# Nanobody substitutions against a LuxR-type helix-turn-helix domain

The target is an HTH luxR-type domain-containing protein from a Cytophagales bacterium, and the sequence used may be just one domain of it. The site spans a helix near the C-terminus and parts of earlier helices and loops.

Target sequence: MAYFRGKKEAGAALSNLSERELEIIKEIAVGGSSVDIAERLHLSAHTVRTHRRNILHKLGIKNTAELIHTAMENGWI

Starting nanobody (VHH), 125 residues: EVQLVESGGGLVQPGGSLRLSCAASGVTGRIYVMGWFRQAPGKGREFVATHLSADGDVRTNYADSVKGRFTISRDNAGNSVYLQMNSLRAEDTAVYYCLFAIEIGGDPDDGRLYWGQGTQVTVSS

The predicted pose of the binder on its target:
């Protein structure tokens, strides 16, 4: 039950992500680790990891691998 | 250095079959996601199939346009993913790319995405 709700909400909830969070998702999609993203966006690696975890929480998704899977399914990347 | 090499593309008649392969070398972490996507001339990128293996969870998913015709599978011992394509149609013509999401530094929340260079599939009479 919750799994299907989480997945539907993830597809709909992308519109609730901040501009920074959407930027982070796009950087992940081009192969960026947290250190890579931090360098490109002029943030600390700690800050990027915090954004990644917040994104996963907002979308109800377990980890970065599942985020990429979801993003591919929905055409976000 | 991680490198992905696709193979198995080619020219095939409608209704025919092809099997695509993608092999990774230089992998030093766990591969969480293996996938295929495709790009037809003049069109955007299209999701085809994924194989997710994370935290004891194994799932596959397919685009509606390929369900029942395509099967994604993984080499149990290695870093290879396959796409068996049956009952091919003209609309399956595209460059097919593989994708791996690979763990960095032992942190399952911090992975890097690697893309293959693509293999051409052409379905034509």
């Amino acid at each position: 039950m919750a799994y299907f709700r989480g997945k539907k909400e993830a597809g709909a909830a992308l519109s609730n992500l901040s501009e920074r969070e959407l930027e982070i998702i796009k950087e992940i999609a081009v192969g960026g680790s947290s250190v890579d993203i931090a360098e490109r966006l002029h943030l600390s690696a700690h800050t990027v990891r915090t954004h990644r975890r917040n994104i996963l929480h907002k979308l109800g998704i377990k980890n970065t691998a599942e985020l990429i899977h979801t993003a591919m399914e929905n055409g976000w990347i | 250095e991680v490198q992905l090499v696709e193979s198995g593309g080619g020219l095939v008649q409608p209704g025919g079959s092809l099997r695509l392969s993608c092999a990774a070398s230089g992998v030093t972490g766990r591969i969480y996601v293996m996938g295929w996507f495709r790009q037809a001339p003049g069109k955007g990128r299209e999701f085809v199939a994924t194989h997710l293996s994370a935290d004891g969870d194994v799932r596959t998913n397919y685009a509606d346009s390929v369900k029942g015709r395509f099967t994604i599978s993984r080499d149990n011992a290695g870093n290879s993913v396959y796409l068996q394509m049956n009952s091919l149609r003209a609309e399956d013509t595209a460059v097919y790319y593989c994708l791996f999401a690979i763990e960095i530094g032992g942190d399952p929340d911090d992975g890097r995405l690697y893309w293959g260079q693509g293999t051409q599939v052409t379905v034509s009479s």

Numbering is sequential along each chain and follows no antibody scheme. All structures and outcomes here are computed, not measured in experiments. Each mutant is made from the running best and compared with it, and a substitution carries forward only if its mutant becomes the running best.

## The three CDR loops

The starting design has no reliable pose, so binder L52 in CDR2 has no assignable contacts. What does L52I do? It brings a predicted gain and becomes the running best. I52 rests against target H69. Branching nearer the backbone may suit this spot, though there are no earlier contacts to compare.

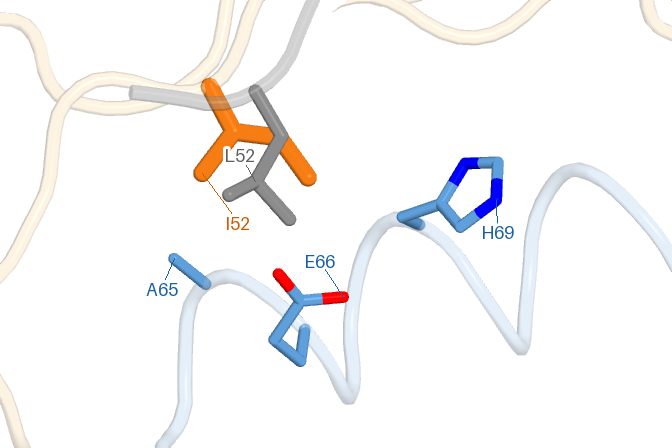
L52I beside target A65, E66 and H69, with the old side chain gray, the new one orange and target residues blue. Each close-up shows one of several predicted models, with close polar atoms joined by dashes; only those that persist from model to model count as bonds in the text.

Binder V33 in CDR1 lies against target A65 and I68. How does V33T fare? The modelled interaction gets weaker. T33 only grazes A65, and binder Y32 loses target T64 and I68. Threonine is about valine's size, but its hydroxyl probably suits this nonpolar patch poorly.

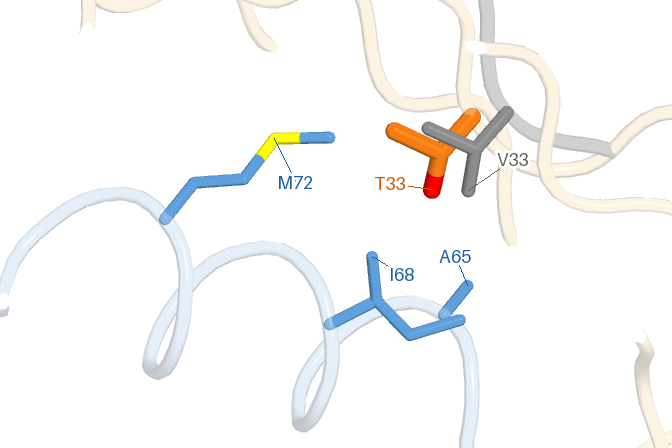
V33T with target A65, I68 and M72.

In CDR3, binder L113 touches target G31 and I68. What follows from L113I? Predicted binding is about the same. I113 keeps both contacts, suggesting that either isomer serves.

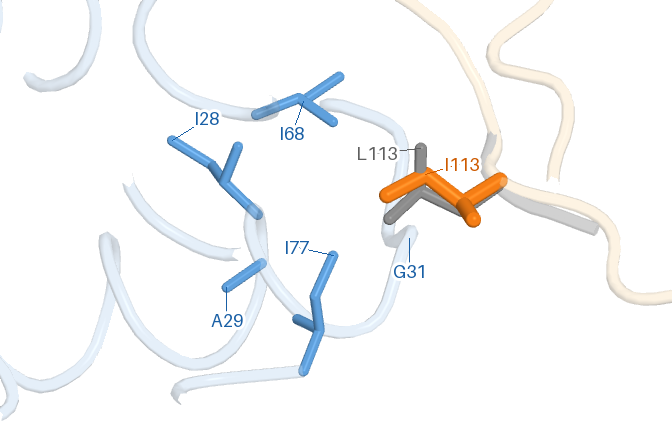
L113I with target I28, A29, G31, I68 and I77.

## CDR3 and the base of CDR1

Binder G111 in CDR3 only brushes target G31, G32 and S33. What happens with G111H? The result is a large predicted gain and a new running best. H111 hydrogen-bonds to the backbone of target I28 and A29, lies against A29, G31, T64 and I68, and forms a backbone-to-backbone hydrogen bond with G32. Binder I52 also gains target A65 and E66. The ring seems to fill an empty space while satisfying exposed backbone groups.

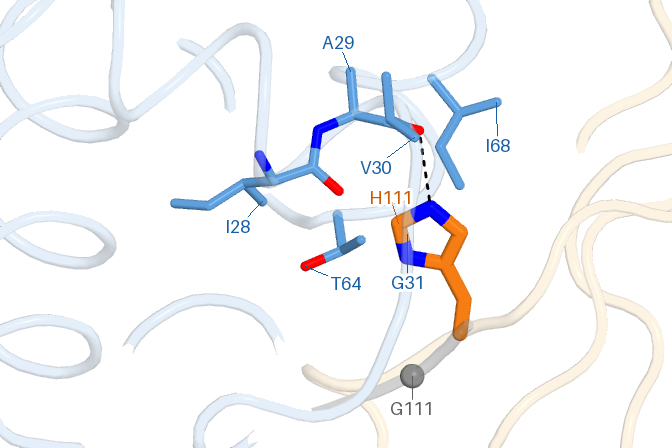
G111H with target I28, A29, V30, G31, T64 and I68.

Binder G35 in CDR1 makes only glancing contact with target M72. Where does G35R lead? To a large predicted loss, with no reliable pose left. There are no contacts to explain it, but a long, charged side chain may find no room here.

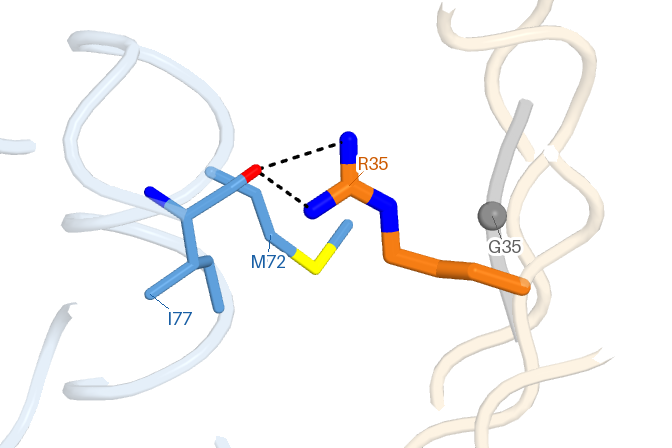
G35R with target M72 and I77.

Binder D109 in CDR3 leans on target R52 and hydrogen-bonds to it through its own backbone. What does reversing the charge with D109R do? The modelled interaction is essentially unchanged. R109 keeps both contacts, neither of which requires a negative charge.

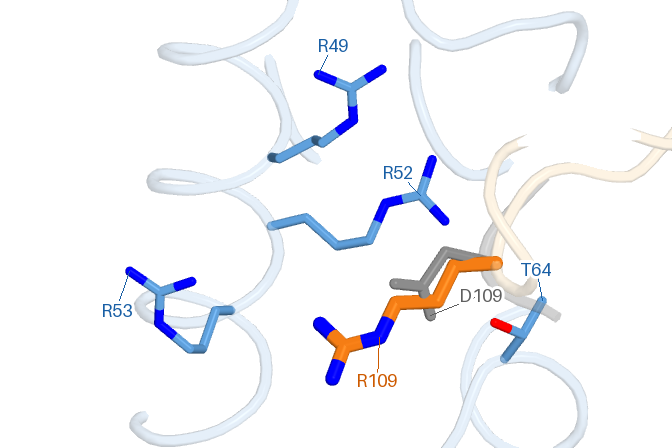
D109R with target R49, R52, R53 and T64.

With D109 still against target R52, how does D109S compare? It gives a predicted loss. The backbone of S109 hydrogen-bonds to target R52 and T64, but the packing against R52 disappears, and binder H111 loses its bond to target A29. Serine may be too short to hold the loop in place.

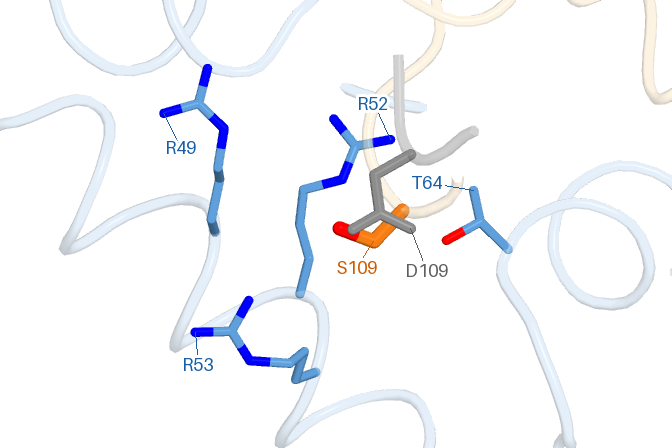
D109S with target R49, R52, R53 and T64.

## Around target I68, H69 and M72

Binder L99 in CDR3 is only just in contact with target M72. What comes of L99A? The modelled interaction weakens. A99 also just reaches M72, so its own contacts explain little. Binder F47 loses target H69 and binder R59 loses target E66, hinting that leucine supports the surrounding surface.

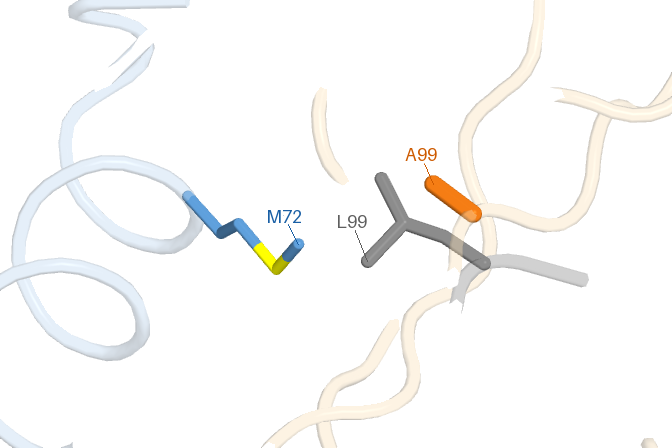
L99A with target M72.

In CDR2, binder T50 hydrogen-bonds to target H69 and sits against H69 and M72. What is the effect of T50G? A large predicted loss follows. G50 hardly reaches either residue, and removing both the hydrogen bond and the packing probably leaves a gap in the interface.

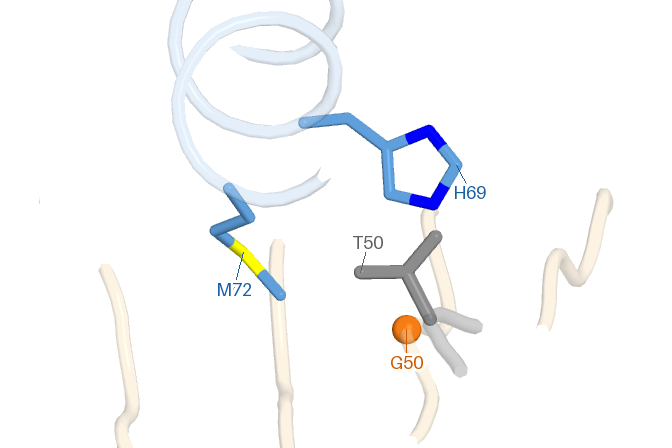
T50G with target H69 and M72.

Binder V33 still rests on target A65 and I68. How does V33F turn out? The modelled interaction gets much weaker. F33 touches target A65, I68, H69 and M72, yet binder A101, I104 and D109 lose their packing against target I68, G32 and R52, respectively. The ring probably pushes CDR3 out of place. Together with V33T, this suggests a position that needs to be both small and nonpolar.

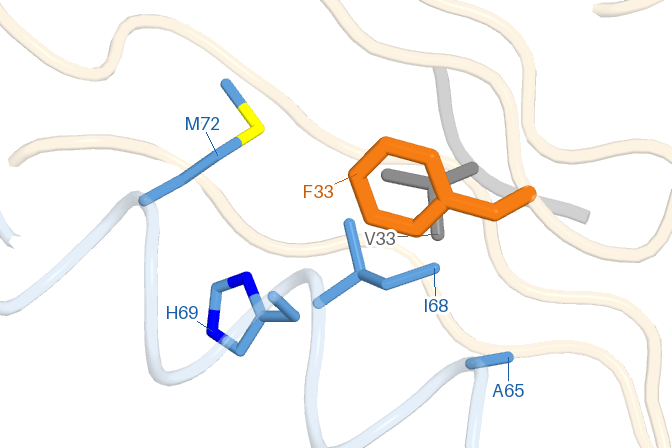
V33F with target A65, I68, H69 and M72.

Binder H111 bonds to the backbone of target I28, A29 and G32 and packs among A29, G31, T64 and I68. What does H111Q change? The mutant shows a predicted loss. Q111 keeps only the packing against target T64 and I68. Glutamine can form hydrogen bonds, but its flexible chain apparently fails to reproduce the ring's fit.

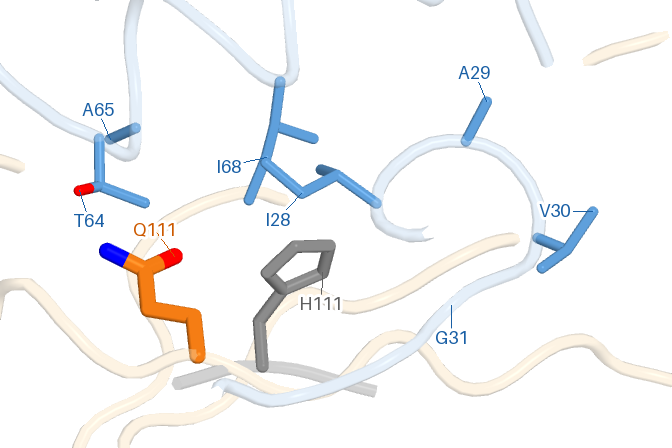
H111Q with target I28, A29, V30, G31, T64, A65 and I68.

Binder T50 offers a hydrogen bond to target H69 and packing against H69 and M72. What about T50V? The modelled interaction becomes weaker. V50 keeps the packing but not the bond, and new bonds from binder R59 and N61 to H69 do not make up for it. Since glycine fares worse still, both threonine's bulk and its hydroxyl appear to count.

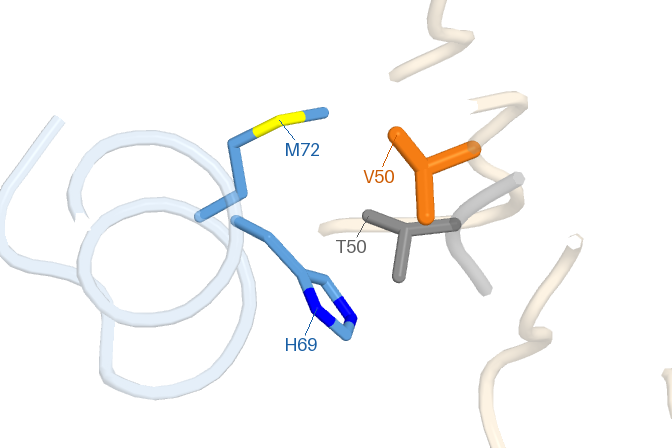
T50V with target H69 and M72.

## The polar edges and CDR2

Binder D110 in CDR3 touches target S33, hydrogen-bonds to the backbone and side chain of S34, and forms a salt bridge with R52. How does D110S fare? The modelled interaction gets stronger, and this mutant becomes the running best. S110 keeps the S33 and S34 contacts. Binder D109 takes over the salt bridge, binder D107 bonds to target S34, and binder L99 settles against target M72. Thinning out a cluster of aspartates may let the others find better partners.

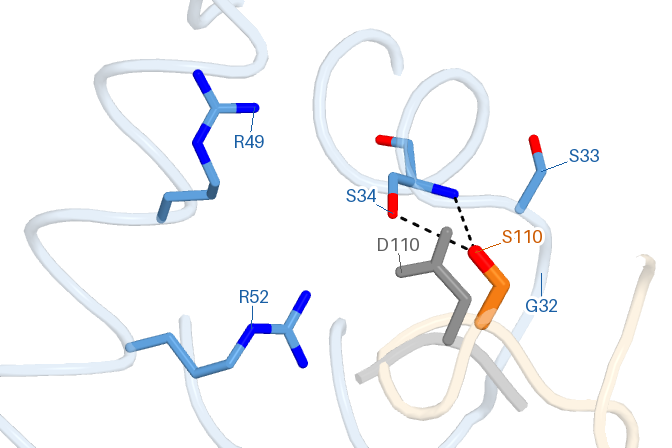
D110S with target G32, S33, S34, R49 and R52.

Binder I52 now lies against target A65, E66 and H69. What does the reversion I52L do? It brings a predicted loss. L52 touches the same residues, but binder V33 loses target A65, binder F47 and N61 lose target H69, and binder D57 comes close to the like-charged target E66. Leucine's shape seems to shift its neighbours.

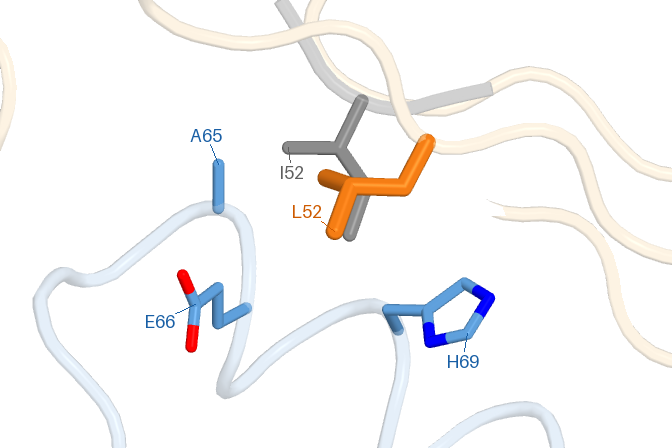
I52L with target A65, E66 and H69.

In CDR2, binder D57 forms a salt bridge with target K62. What results from D57N? There is no appreciable predicted change. N57 only skims K62, so the bridge probably contributes little, as is common for charge pairs exposed to water.

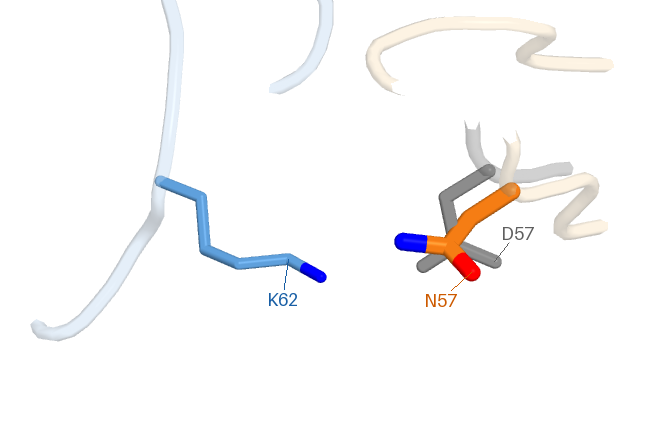
D57N with target K62.

With binder I52 still covering target A65, E66 and H69, how does I52V compare? The modelled interaction holds steady. V52 keeps A65 and H69 but gives up E66. Valine and isoleucine both branch at the beta carbon while leucine does not, so branching may matter more than length.

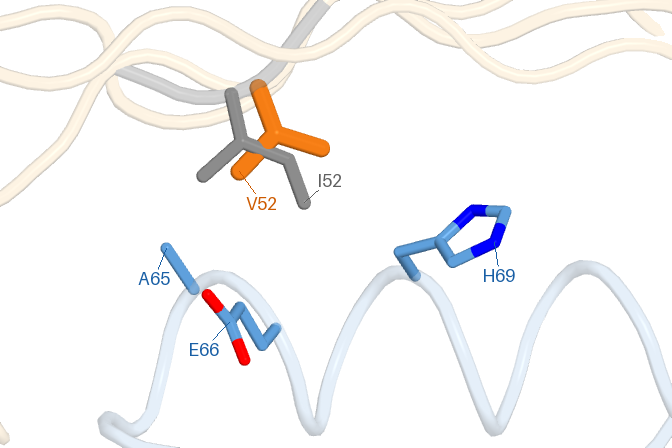
I52V with target A65, E66 and H69.

Binder D109 now has packing, a backbone hydrogen bond and a salt bridge with target R52, plus a hydrogen bond to target T64. What does D109E do? Predicted binding stays level. E109 keeps every R52 contact and loses the T64 bond, which therefore seems dispensable.

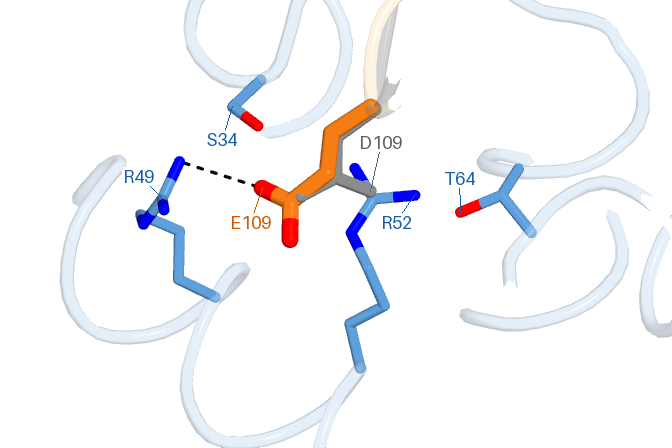
D109E with target S34, R49, R52 and T64.

## What this target wants from a binder

The best design overall carries L52I, G111H and D110S. It shows a large predicted gain over the start and has a confidently modelled interface.

Final sequence: EVQLVESGGGLVQPGGSLRLSCAASGVTGRIYVMGWFRQAPGKGREFVATHISADGDVRTNYADSVKGRFTISRDNAGNSVYLQMNSLRAEDTAVYYCLFAIEIGGDPDSHRLYWGQGTQVTVSS

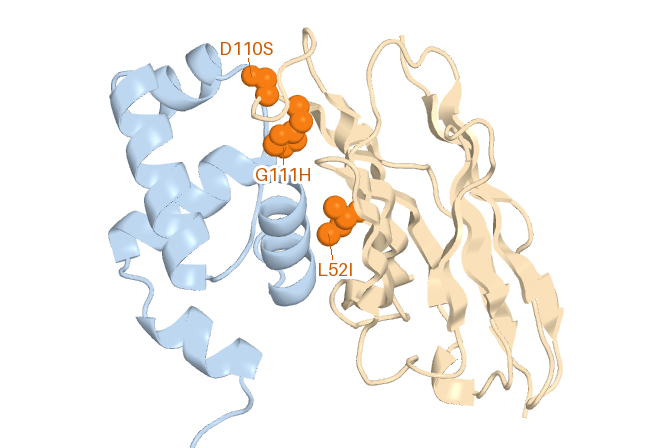
The whole final complex, with the target pale blue, the binder pale orange and side chains that differ from the start as orange spheres.

The predictions favor a close fit along the target helix bearing A65, I68, H69 and M72. That means small, nonpolar valine at binder position 33, threonine at 50 to both pack and hydrogen-bond, isoleucine or valine at 52, and leucine at 99. Binder framework residues F37, F47 and N61 also touch this helix, though they are not varied here.

In CDR3, the predictions favor histidine at 111, reaching the target backbone at I28 and A29, and serine at 110 against target S33 and S34. Position 109 accepts either charge, provided the side chain can lie against target R52. The salt bridge from binder D57 appears optional.

They disfavor arginine at binder position 35, threonine or phenylalanine at 33, leucine at 52, glutamine at 111, losing the hydroxyl at 50, and trimming 50, 99 or 109 to a very small residue.